# Fitting a minibinder to a bacterial phosphohistidine phosphatase

How do you hold on to a surface made largely of charged side chains and loops? That was the problem posed by our target, a bacterial phosphohistidine phosphatase. Its site mixed arginines with acidic residues, so a charge that suited one neighbour could repel the next, while scattered prolines offered small nonpolar footholds.

The target sequence: MRYLIVVRHATAEDPEPGRTDVERALTKKGRRQCARLRAWAEDPGALGRFGPVTAVVSAAARTRETFERGFAGTSLVAESFESPALYNGRRPVGVEDVVVELVAHDTAARSLLVVGHNPTVREVVDVLGLGVPLSREGWFPKGGAVVLELADGRPIGAGGHRCVGFFDPTAED

The starting minibinder: DIQDELREIIAKMSKKERKKLLKIVMELMFEVEEELKHHHHHHHHHHELKELYDFLKEVQYILDQY

In silico complex, binder last:
């Protein structure tokens, strides 16, 4: 059984008009969230059991830092790639574009991990997942991770992937 | 540009106001989406509902940056 782990970047600086969005850094709170993610990634009773993964990481400072602090160098992660196609500019990236990027890095030997942004990661789990424990008016928590089960022979884009894990590092904030 | 004006307005809100607005926007998006799915043959205003949904998505996107 293989898995798709969908991660929203941890808490970052607020956007400001006239400042470069792609360079917005994680806050102190965001770095604490990453420490919780790292503990879970190293724990075979938590996120660690869903590896090894190929990671695909959006090309922003906040997604890059979330990956580096939360996952890089752990046994969960076999390899990683940065993807500019996952970065939300003036318009959010669609689920179809995320699927294209995941398929491009997909192998039969490894699970997948994606680090992205809302609203895109919320739409990914809504469209592709089943039984995801997110409220209707809620949002994907910052630094949160949703684990979807990928059955053999079922394309990622077909959806219907059962949610088998949810990790919210903001629950102790 | 309307998107730029929205960004400026939202930037001036408090954190509490942004959270409240995001909840409202997401509730409205759910309701509009249900109308778009449920009544294909009964709604002569499908285009207007789609435009409303797209506007709400734009507001949601800006709010999700915070």
């Amino acid at each position: 059984m293989r898995y798709l782990i969908v991660v929203r970047h941890a808490t970052a600086e607020d956007p400001e008009p006239g400042r470069t969005d792609v360079e917005r850094a994680l806050t102190k709170k965001g770095r604490r969230q990453c420490a919780r993610l790292r503990a879970w990634a190293e724990d075979p009773g938590a996120l660690g059991r869903f590896g090894p993964v190929t990671a695909v990481v959006s090309a922003a400072a906040r997604t890059r830092e979330t990956f580096e602090r939360g996952f890089a160098g752990t046994s969960l992660v076999a390899e990683s790639f940065e993807s500019p196609a996952l970065y939300n500019g003036r318009r959010p990236v669609g689920v179809e574009d995320v699927v294209v990027e995941l398929v491009a890095h997909d192998t039969a030997a490894r699970s997948l991990l994606v680090v992205g942004h809302n609203p895109t990661v919320r739409e990914v789990v809504d469209v592709l997942g089943l039984g995801v424990p997110l409220s209707r008016e809620g949002w994907f928590p910052k630094g949160g991770a949703v684990v979807l089960e990928l059955a053999d022979g079922r394309p990622i884009g077909a959806g219907g992937h059962r949610c088998v894990g949810f990790f919210d590092p903001t629950a102790e904030d | 540009d309307i998107q730029d004006e929205l960004r400026e307005i939202i930037a001036k809100m408090s954190k509490k106001e942004r959270k409240k607005l995001l909840k409202i926007v997401m509730e409205l998006m759910f309701e509009v989406e249900e109308e778009l799915k449920h009544h294909h043959h009964h709604h002569h205003h499908h285009h207007e509902l789609k435009e409303l949904y797209d506007f709400l998505k734009e507001v949601q996107y800006i709010l999700d940056q915070y």

All the structures and outcomes here were computed, and none was checked at the bench.

The 66-residue binder met target R90 with its first helix, the loop around target E137 with its second, and a stretch of surface including target P119 and P15 with its third helix and tail. Each variant was built from, and compared with, the best design so far, which we'll call the working design.

## Y66->F

The binder's terminal residue, Y66, rested against target D14 and P15, with a backbone hydrogen bond to K142. Changing it to phenylalanine was predicted to impair binding, so tyrosine stayed. F66 kept all those contacts, which left the result unexplained, although it suggested that the hydroxyl mattered.

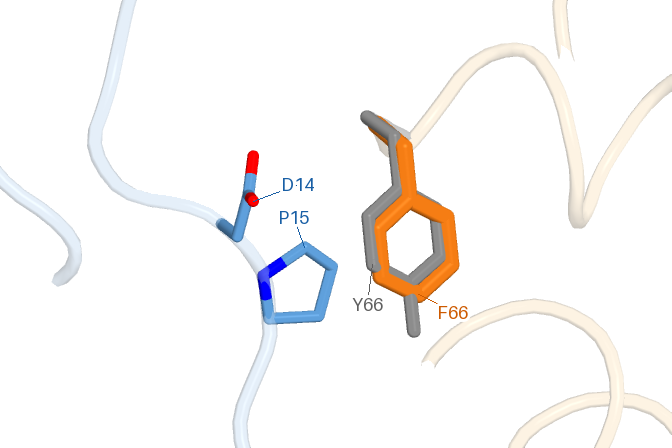
Y66->F beside target D14 and P15, with the old side chain gray, the new one orange and target residues blue. Dashes in these pictures mark polar contacts in a single prediction; only those that persist from model to model count as bonds in the text.

## K23->F and Q60->I

K23 in helix 2 only grazed target E137, and Q60 in helix 3 only grazed target P119. The double mutation underperformed in silico and was dropped. F23 packed against target R136 and E137, and I60 against P119. Perhaps the added contact did not repay the cost of putting nonpolar groups among charges that prefer water.

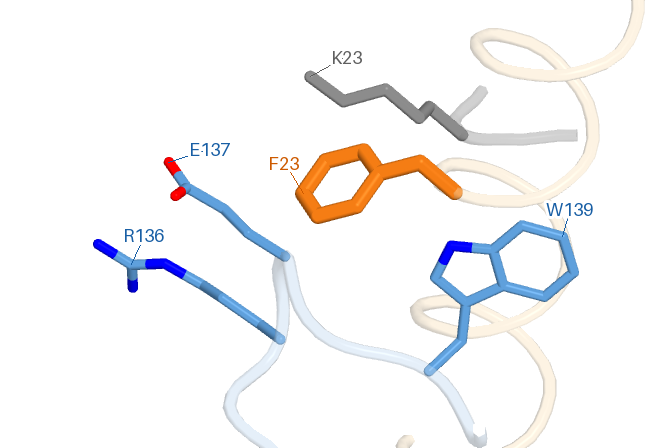
K23->F with target R136, E137 and W139.

## E33->K and Y61->H

E33 in helix 2 had no lasting partner. Y61 in helix 3 lay along target N88 through P92 and P119, hydrogen bonding to the backbone of N88 and G89. This variant came out ahead in the prediction and became the working design.

H61 kept the G89 bond and much of the packing, K33 made no steady contact, and binder K57 gained packing against target P92 and P119. The smaller ring may have suited the loop better, but neither mutation was tested alone.

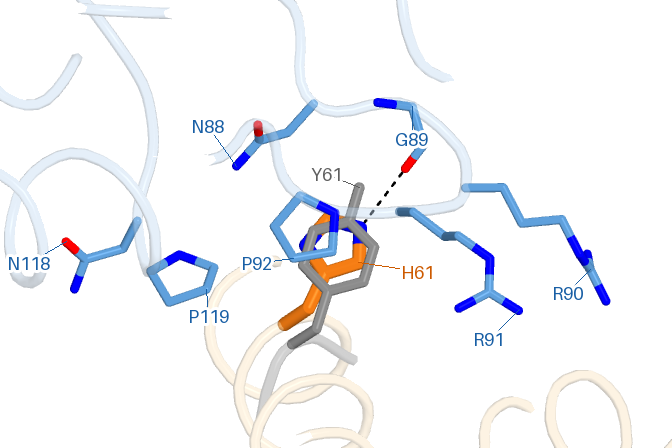
Y61->H with the target's N88 to P92 loop, N118 and P119.

## Y66->T

Threonine replaced the ring that lay against target D14 and P15. The variant fell far behind in the prediction and was discarded. It could not be placed reliably on the target, so there were no new contacts to read. A short, branched side chain probably could not cover a proline as an aromatic ring does.

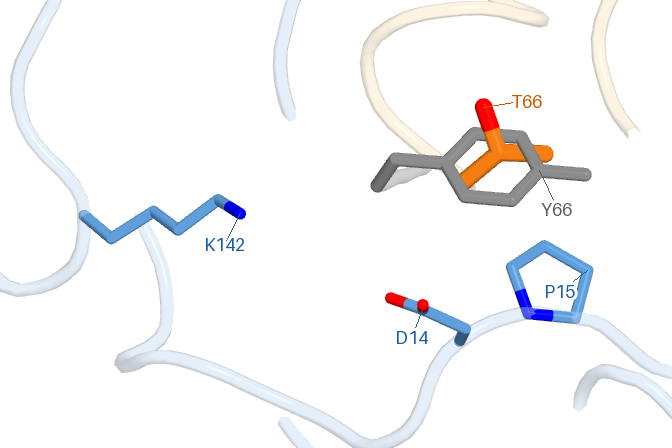
Y66->T laid onto the earlier design's pose, with target D14, P15 and K142.

## L22->H and M26->F

In helix 2, L22 touched target W139, and M26 touched target E137 and G138. Mutating both left predicted binding about the same, and neither change was kept. H22 still met W139, while F26 retained the methionine's contacts and added target R122. This patch seemed to accept rings without rewarding them.

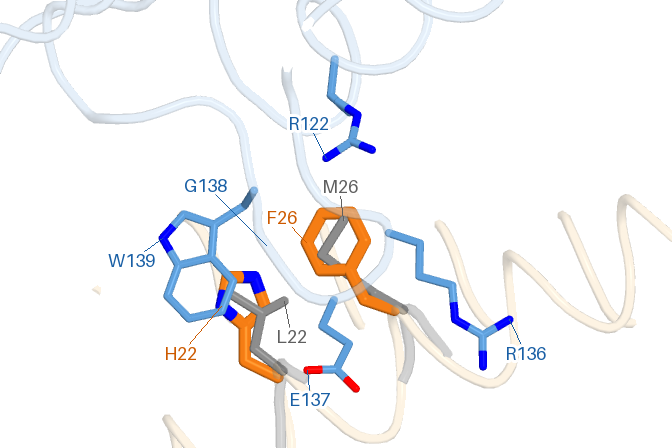
L22->H and M26->F with target R122, E137, G138 and W139.

## Q60->E

In the working design, Q60 leaned on target P119. With glutamate there, the variant outperformed it in silico, and the mutation was carried forward. E60 kept P119 and added both packing and a salt bridge with target R122. Glutamine and glutamate are nearly the same shape, so the new charge pair was the likely reason.

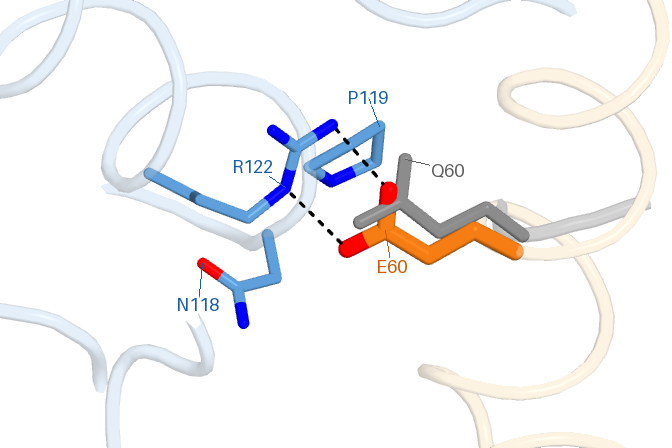
Q60->E with target N118, P119 and R122.

## K57->I and D64->N

In helix 3, K57 touched target P119 and formed a salt bridge with E123. D64 touched target N118 and held R8 through a salt bridge and a backbone hydrogen bond. The variant came out about level in the prediction and was not adopted.

I57 packed against P119 and E123, and binder Y53 gained a hydrogen bond to E123, but N64 lost both links to R8. Gains and losses may have cancelled.

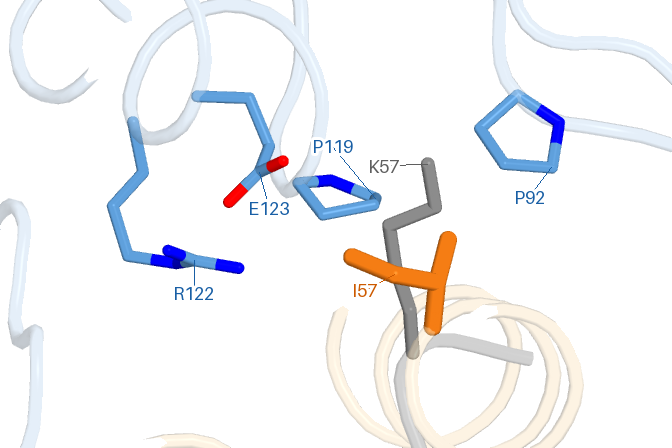
K57->I with target P92, P119, R122 and E123.

## D4->Y, F30->Y and E60->R

D4 in helix 1 paired with target R90, F30 in helix 2 lay against target R136, and E60 paired with target R122. Together these mutations were predicted to impair binding severely, and none was kept. Y30 still met R136, but Y4 lost its partner and R60 retained only target P119. Removing acids from beside two arginines, and reversing one charge outright, probably did the damage.

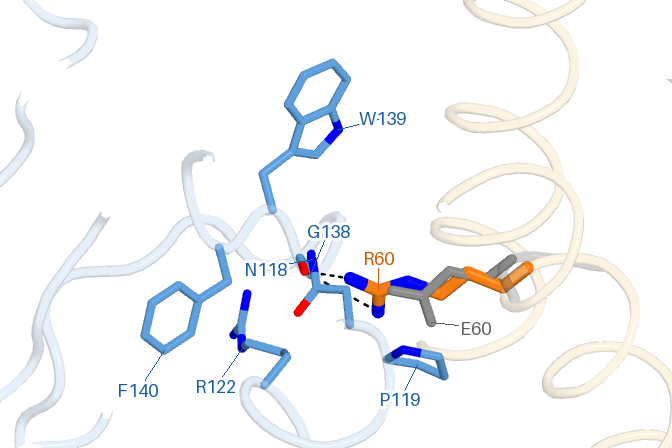
E60->R with target P119, R122 and W139.

## Q3->E and Y66->R

Q3 in helix 1 hydrogen bonded to target R90, while Y66 covered target D14 and P15. This pair underperformed by a wide margin in silico and was set aside.

E3 paired with target R91 instead. R66 kept P15, but its backbone bond moved from target K142 to H9, and binder D64 lost its backbone bond to target R8 and its contact with N118. The tail seemed to have slipped from its seat.

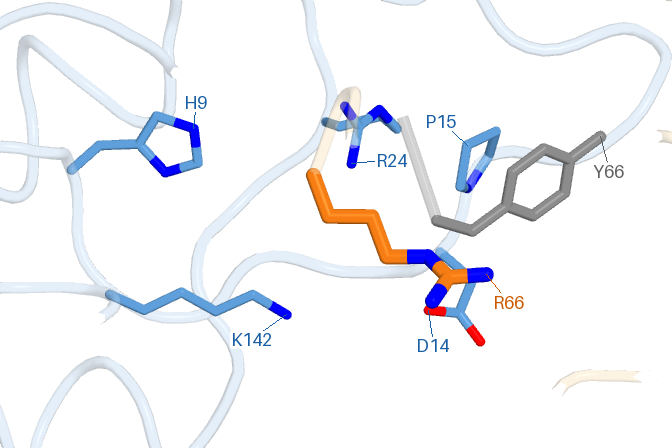
Y66->R, with the old binder laid onto the new pose, near target H9, D14, P15 and K142.

## K57->L, D64->S and Q65->L

Along helix 3, K57 and D64 formed salt bridges with target E123 and R8, respectively. Q65 touched target P15 and bonded to R24 through both side chain and backbone. The prediction put this variant ahead, and all three mutations entered the working design.

L57 packed against target P92, P119 and E123, and binder Y53 gained a hydrogen bond to E123. S64 and L65 preserved the backbone bonds to R8 and R24. Leucine beside proline plausibly outweighed the lost polar links, though the credit could not be divided.

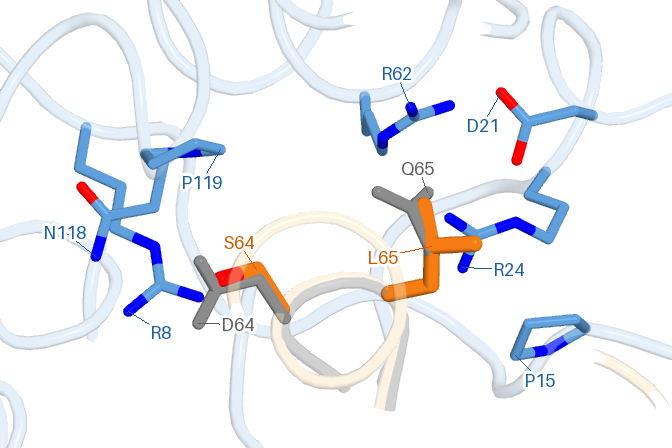
Q65->L and D64->S with target R8, P15, R24 and N118.

## E60->A and L65->A

E60 held the salt bridge to target R122, and L65 sat against target P15. Trimming both to alanine was predicted to impair binding, so the working design stood. A65 kept P15 and the backbone bond to target R24, whereas A60 touched target P119 and W139 but lost R122. The missing bridge was the likeliest cost.

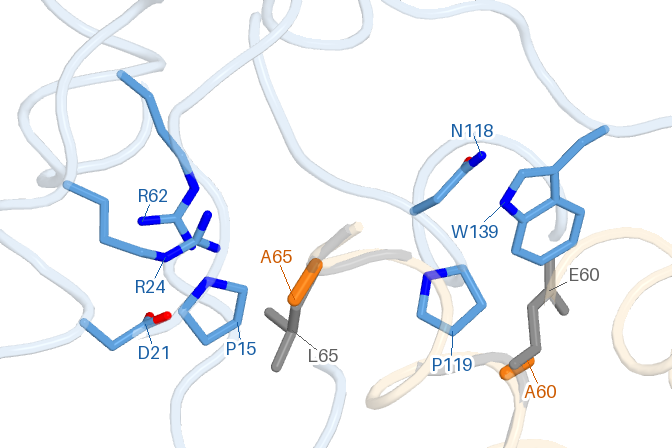
L65->A and E60->A with target P15, R24, P119 and W139.

## L57->Q, S64->N and Y66->K

L57 lay against target P92, P119 and E123, S64 met R8 and N118, and Y66 covered D14 and P15. The variant came out far behind in the prediction and was dropped. No dependable bound arrangement emerged. Losing the tyrosine might have been enough, as it was with threonine, but the other mutations could have contributed.

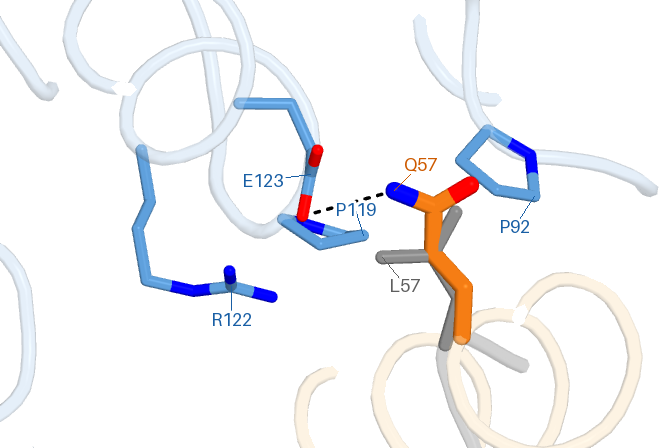
L57->Q with target P92, P119, R122 and E123.

## D1->N

The binder's first residue formed a salt bridge with target R90. Swapping its acid for an amide made little difference in silico, and D1 stayed. N1 only brushed R90, so this bridge appeared dispensable, perhaps because binder D4 paired with the same arginine.

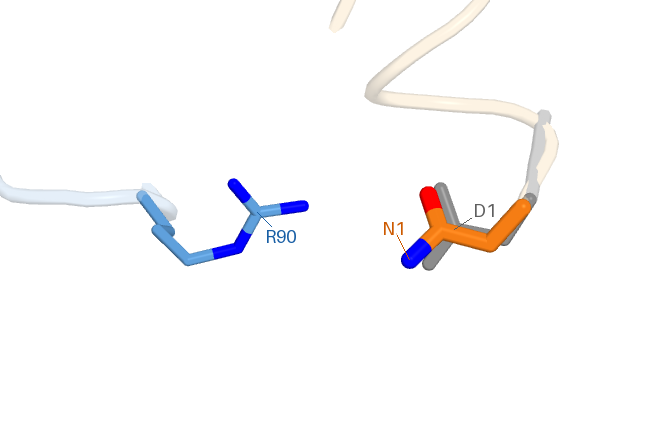
D1->N with target R90.

## E27->I, M29->L and E58->G

E27 in helix 2 paired with target R136, nearby M29 scarcely reached target R122, and E58 in helix 3 paired with target R91. Predicted binding was essentially unchanged, and the mutations were not kept. I27 and G58 had no steady partners, and L29 remained marginal. The two lost bridges may have been worth little, as often happens when water competes for charges.

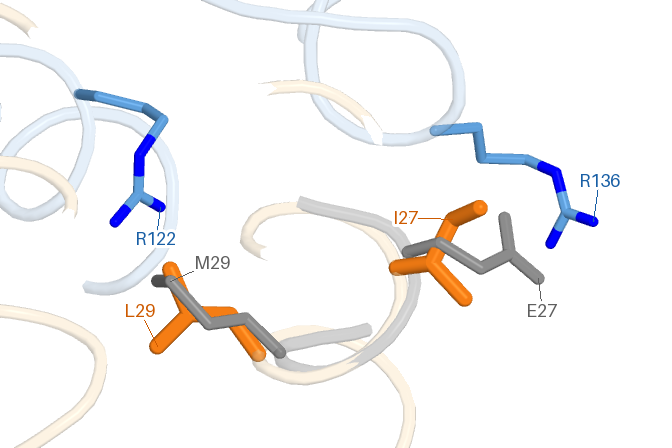
E27->I and M29->L with target R122 and R136.

## K23->A

K23 had no persistent target contact in the working design. The alanine variant finished roughly even in the prediction, so lysine remained. A23 just skimmed target E137, consistent with a position at the edge of the interface.

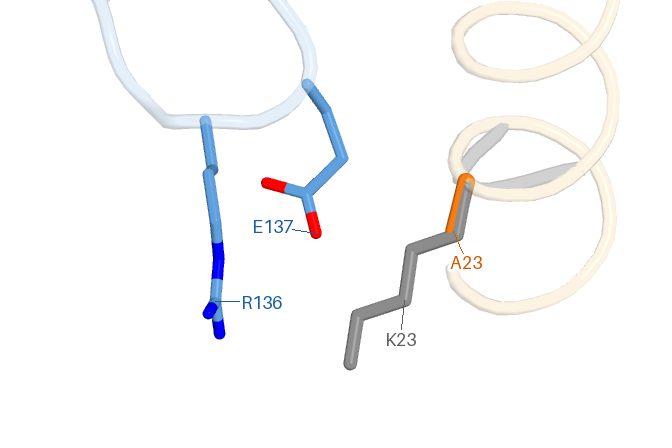
K23->A with target R136 and E137.

## E60->M and L65->M

Methionines replaced E60, the partner of target R122, and L65, the neighbour of target P15. This variant underperformed in silico and was discarded. M65 reproduced the leucine's contacts, while M60 met target P119 and W139 but not R122. As with alanine, nonpolar contact apparently could not substitute for the charge pair.

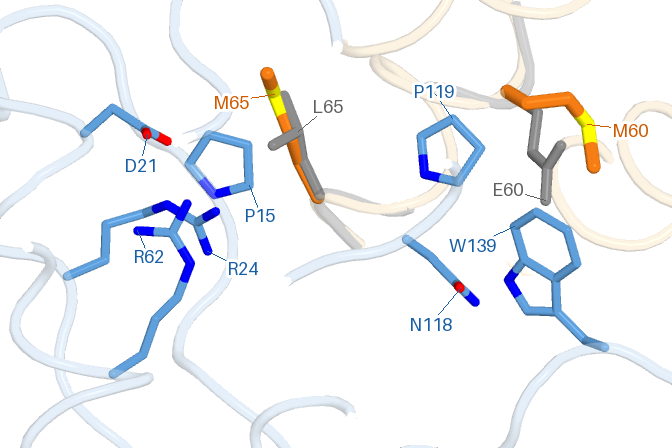
L65->M and E60->M with target P15, R24, P119 and W139.

## E27->K, K33->Q and L57->D

E27 paired with target R136, K33 by now paired with target D126 while lying near R122, and L57 covered target P92, P119 and E123. The combination was predicted to impair binding greatly and was not retained.

K27 and Q33 had no stable contacts. D57 and binder E60 both sat close to the like charge of target E123, and binder Y53 lost its hold on that residue. Repulsion in place of nonpolar packing was a plausible cause.

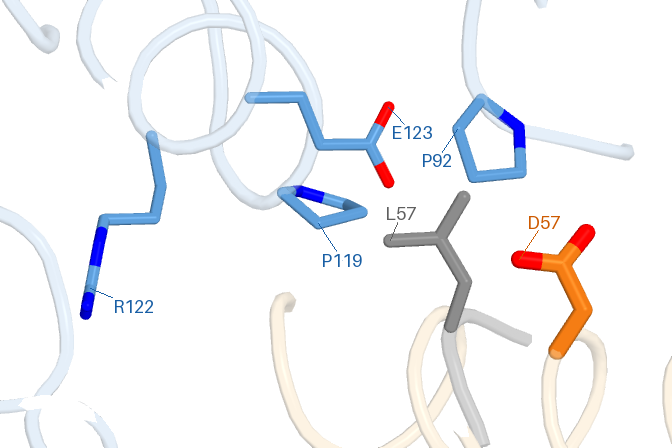
L57->D with target P92, P119, R122 and E123.

## R7->A, E27->H and E60->A

R7 in helix 1 hydrogen bonded to the backbone of target R90 despite their like charges, while E27 and E60 paired with target R136 and R122. In the prediction this variant trailed far behind, leaving the working design unchanged.

A7 lost contact, H27 hardly reached target E137, and A60 kept only target P119. Binder H61 also lost its bond to the R90 backbone. Loosening that loop may have compounded the loss of the R122 bridge.

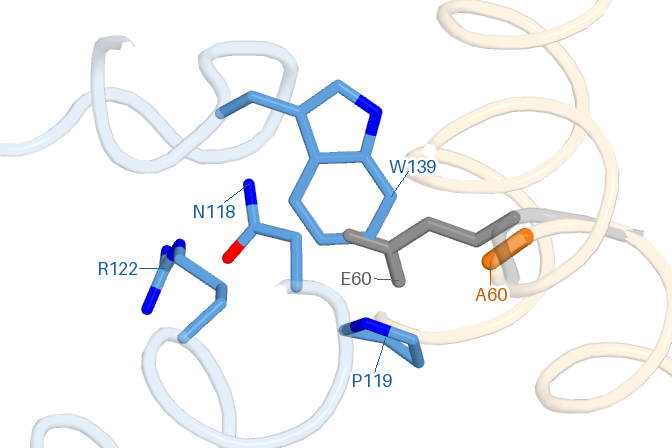
E60->A with target N118, P119, R122 and W139.

## The design with E33->K, K57->L, Q60->E, Y61->H, D64->S and Q65->L

The best design overall carried these six mutations. It came out far ahead of the start in the prediction, with a confidently modelled interface.

Its sequence: DIQDELREIIAKMSKKERKKLLKIVMELMFEVKEELKHHHHHHHHHHELKELYDFLLEVEHILSLY

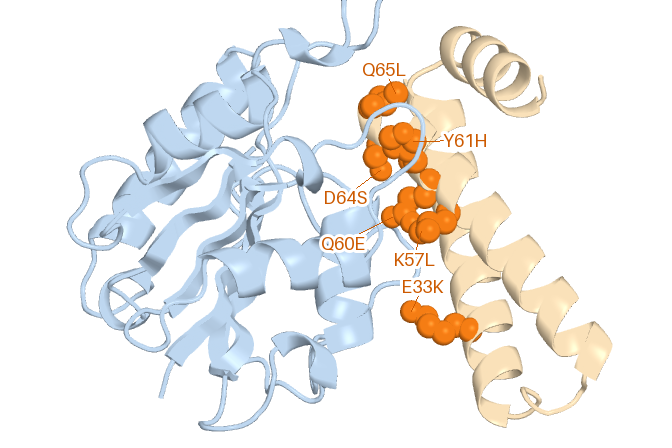
The whole final complex, with the target pale blue, the binder pale orange and side chains that differ from the start as orange spheres.

So what did this target want? The predictions favored an interface carried by helix 3 and the tail. The clearest evidence, from single mutations, supported glutamate at binder position 60, facing target R122, and tyrosine at 66, against target D14 and P15. Combined mutations supported leucines at 57 and 65 beside target prolines, and histidine at 61 against the target's N88 to P92 loop. Serine at 64 sufficed to keep the backbone bond to target R8, while lysine at 33 was never assessed alone.

Salt bridges were not equally valuable: those from binder positions 1, 27 and 58 could go with little predicted effect. The predictions argued against replacing Y66, even with phenylalanine, and against a nonpolar or positive side chain at 60. More tentatively, they favored keeping acid away from position 57, next to target E123, and preserving the hold of binder D4 and R7 on target R90.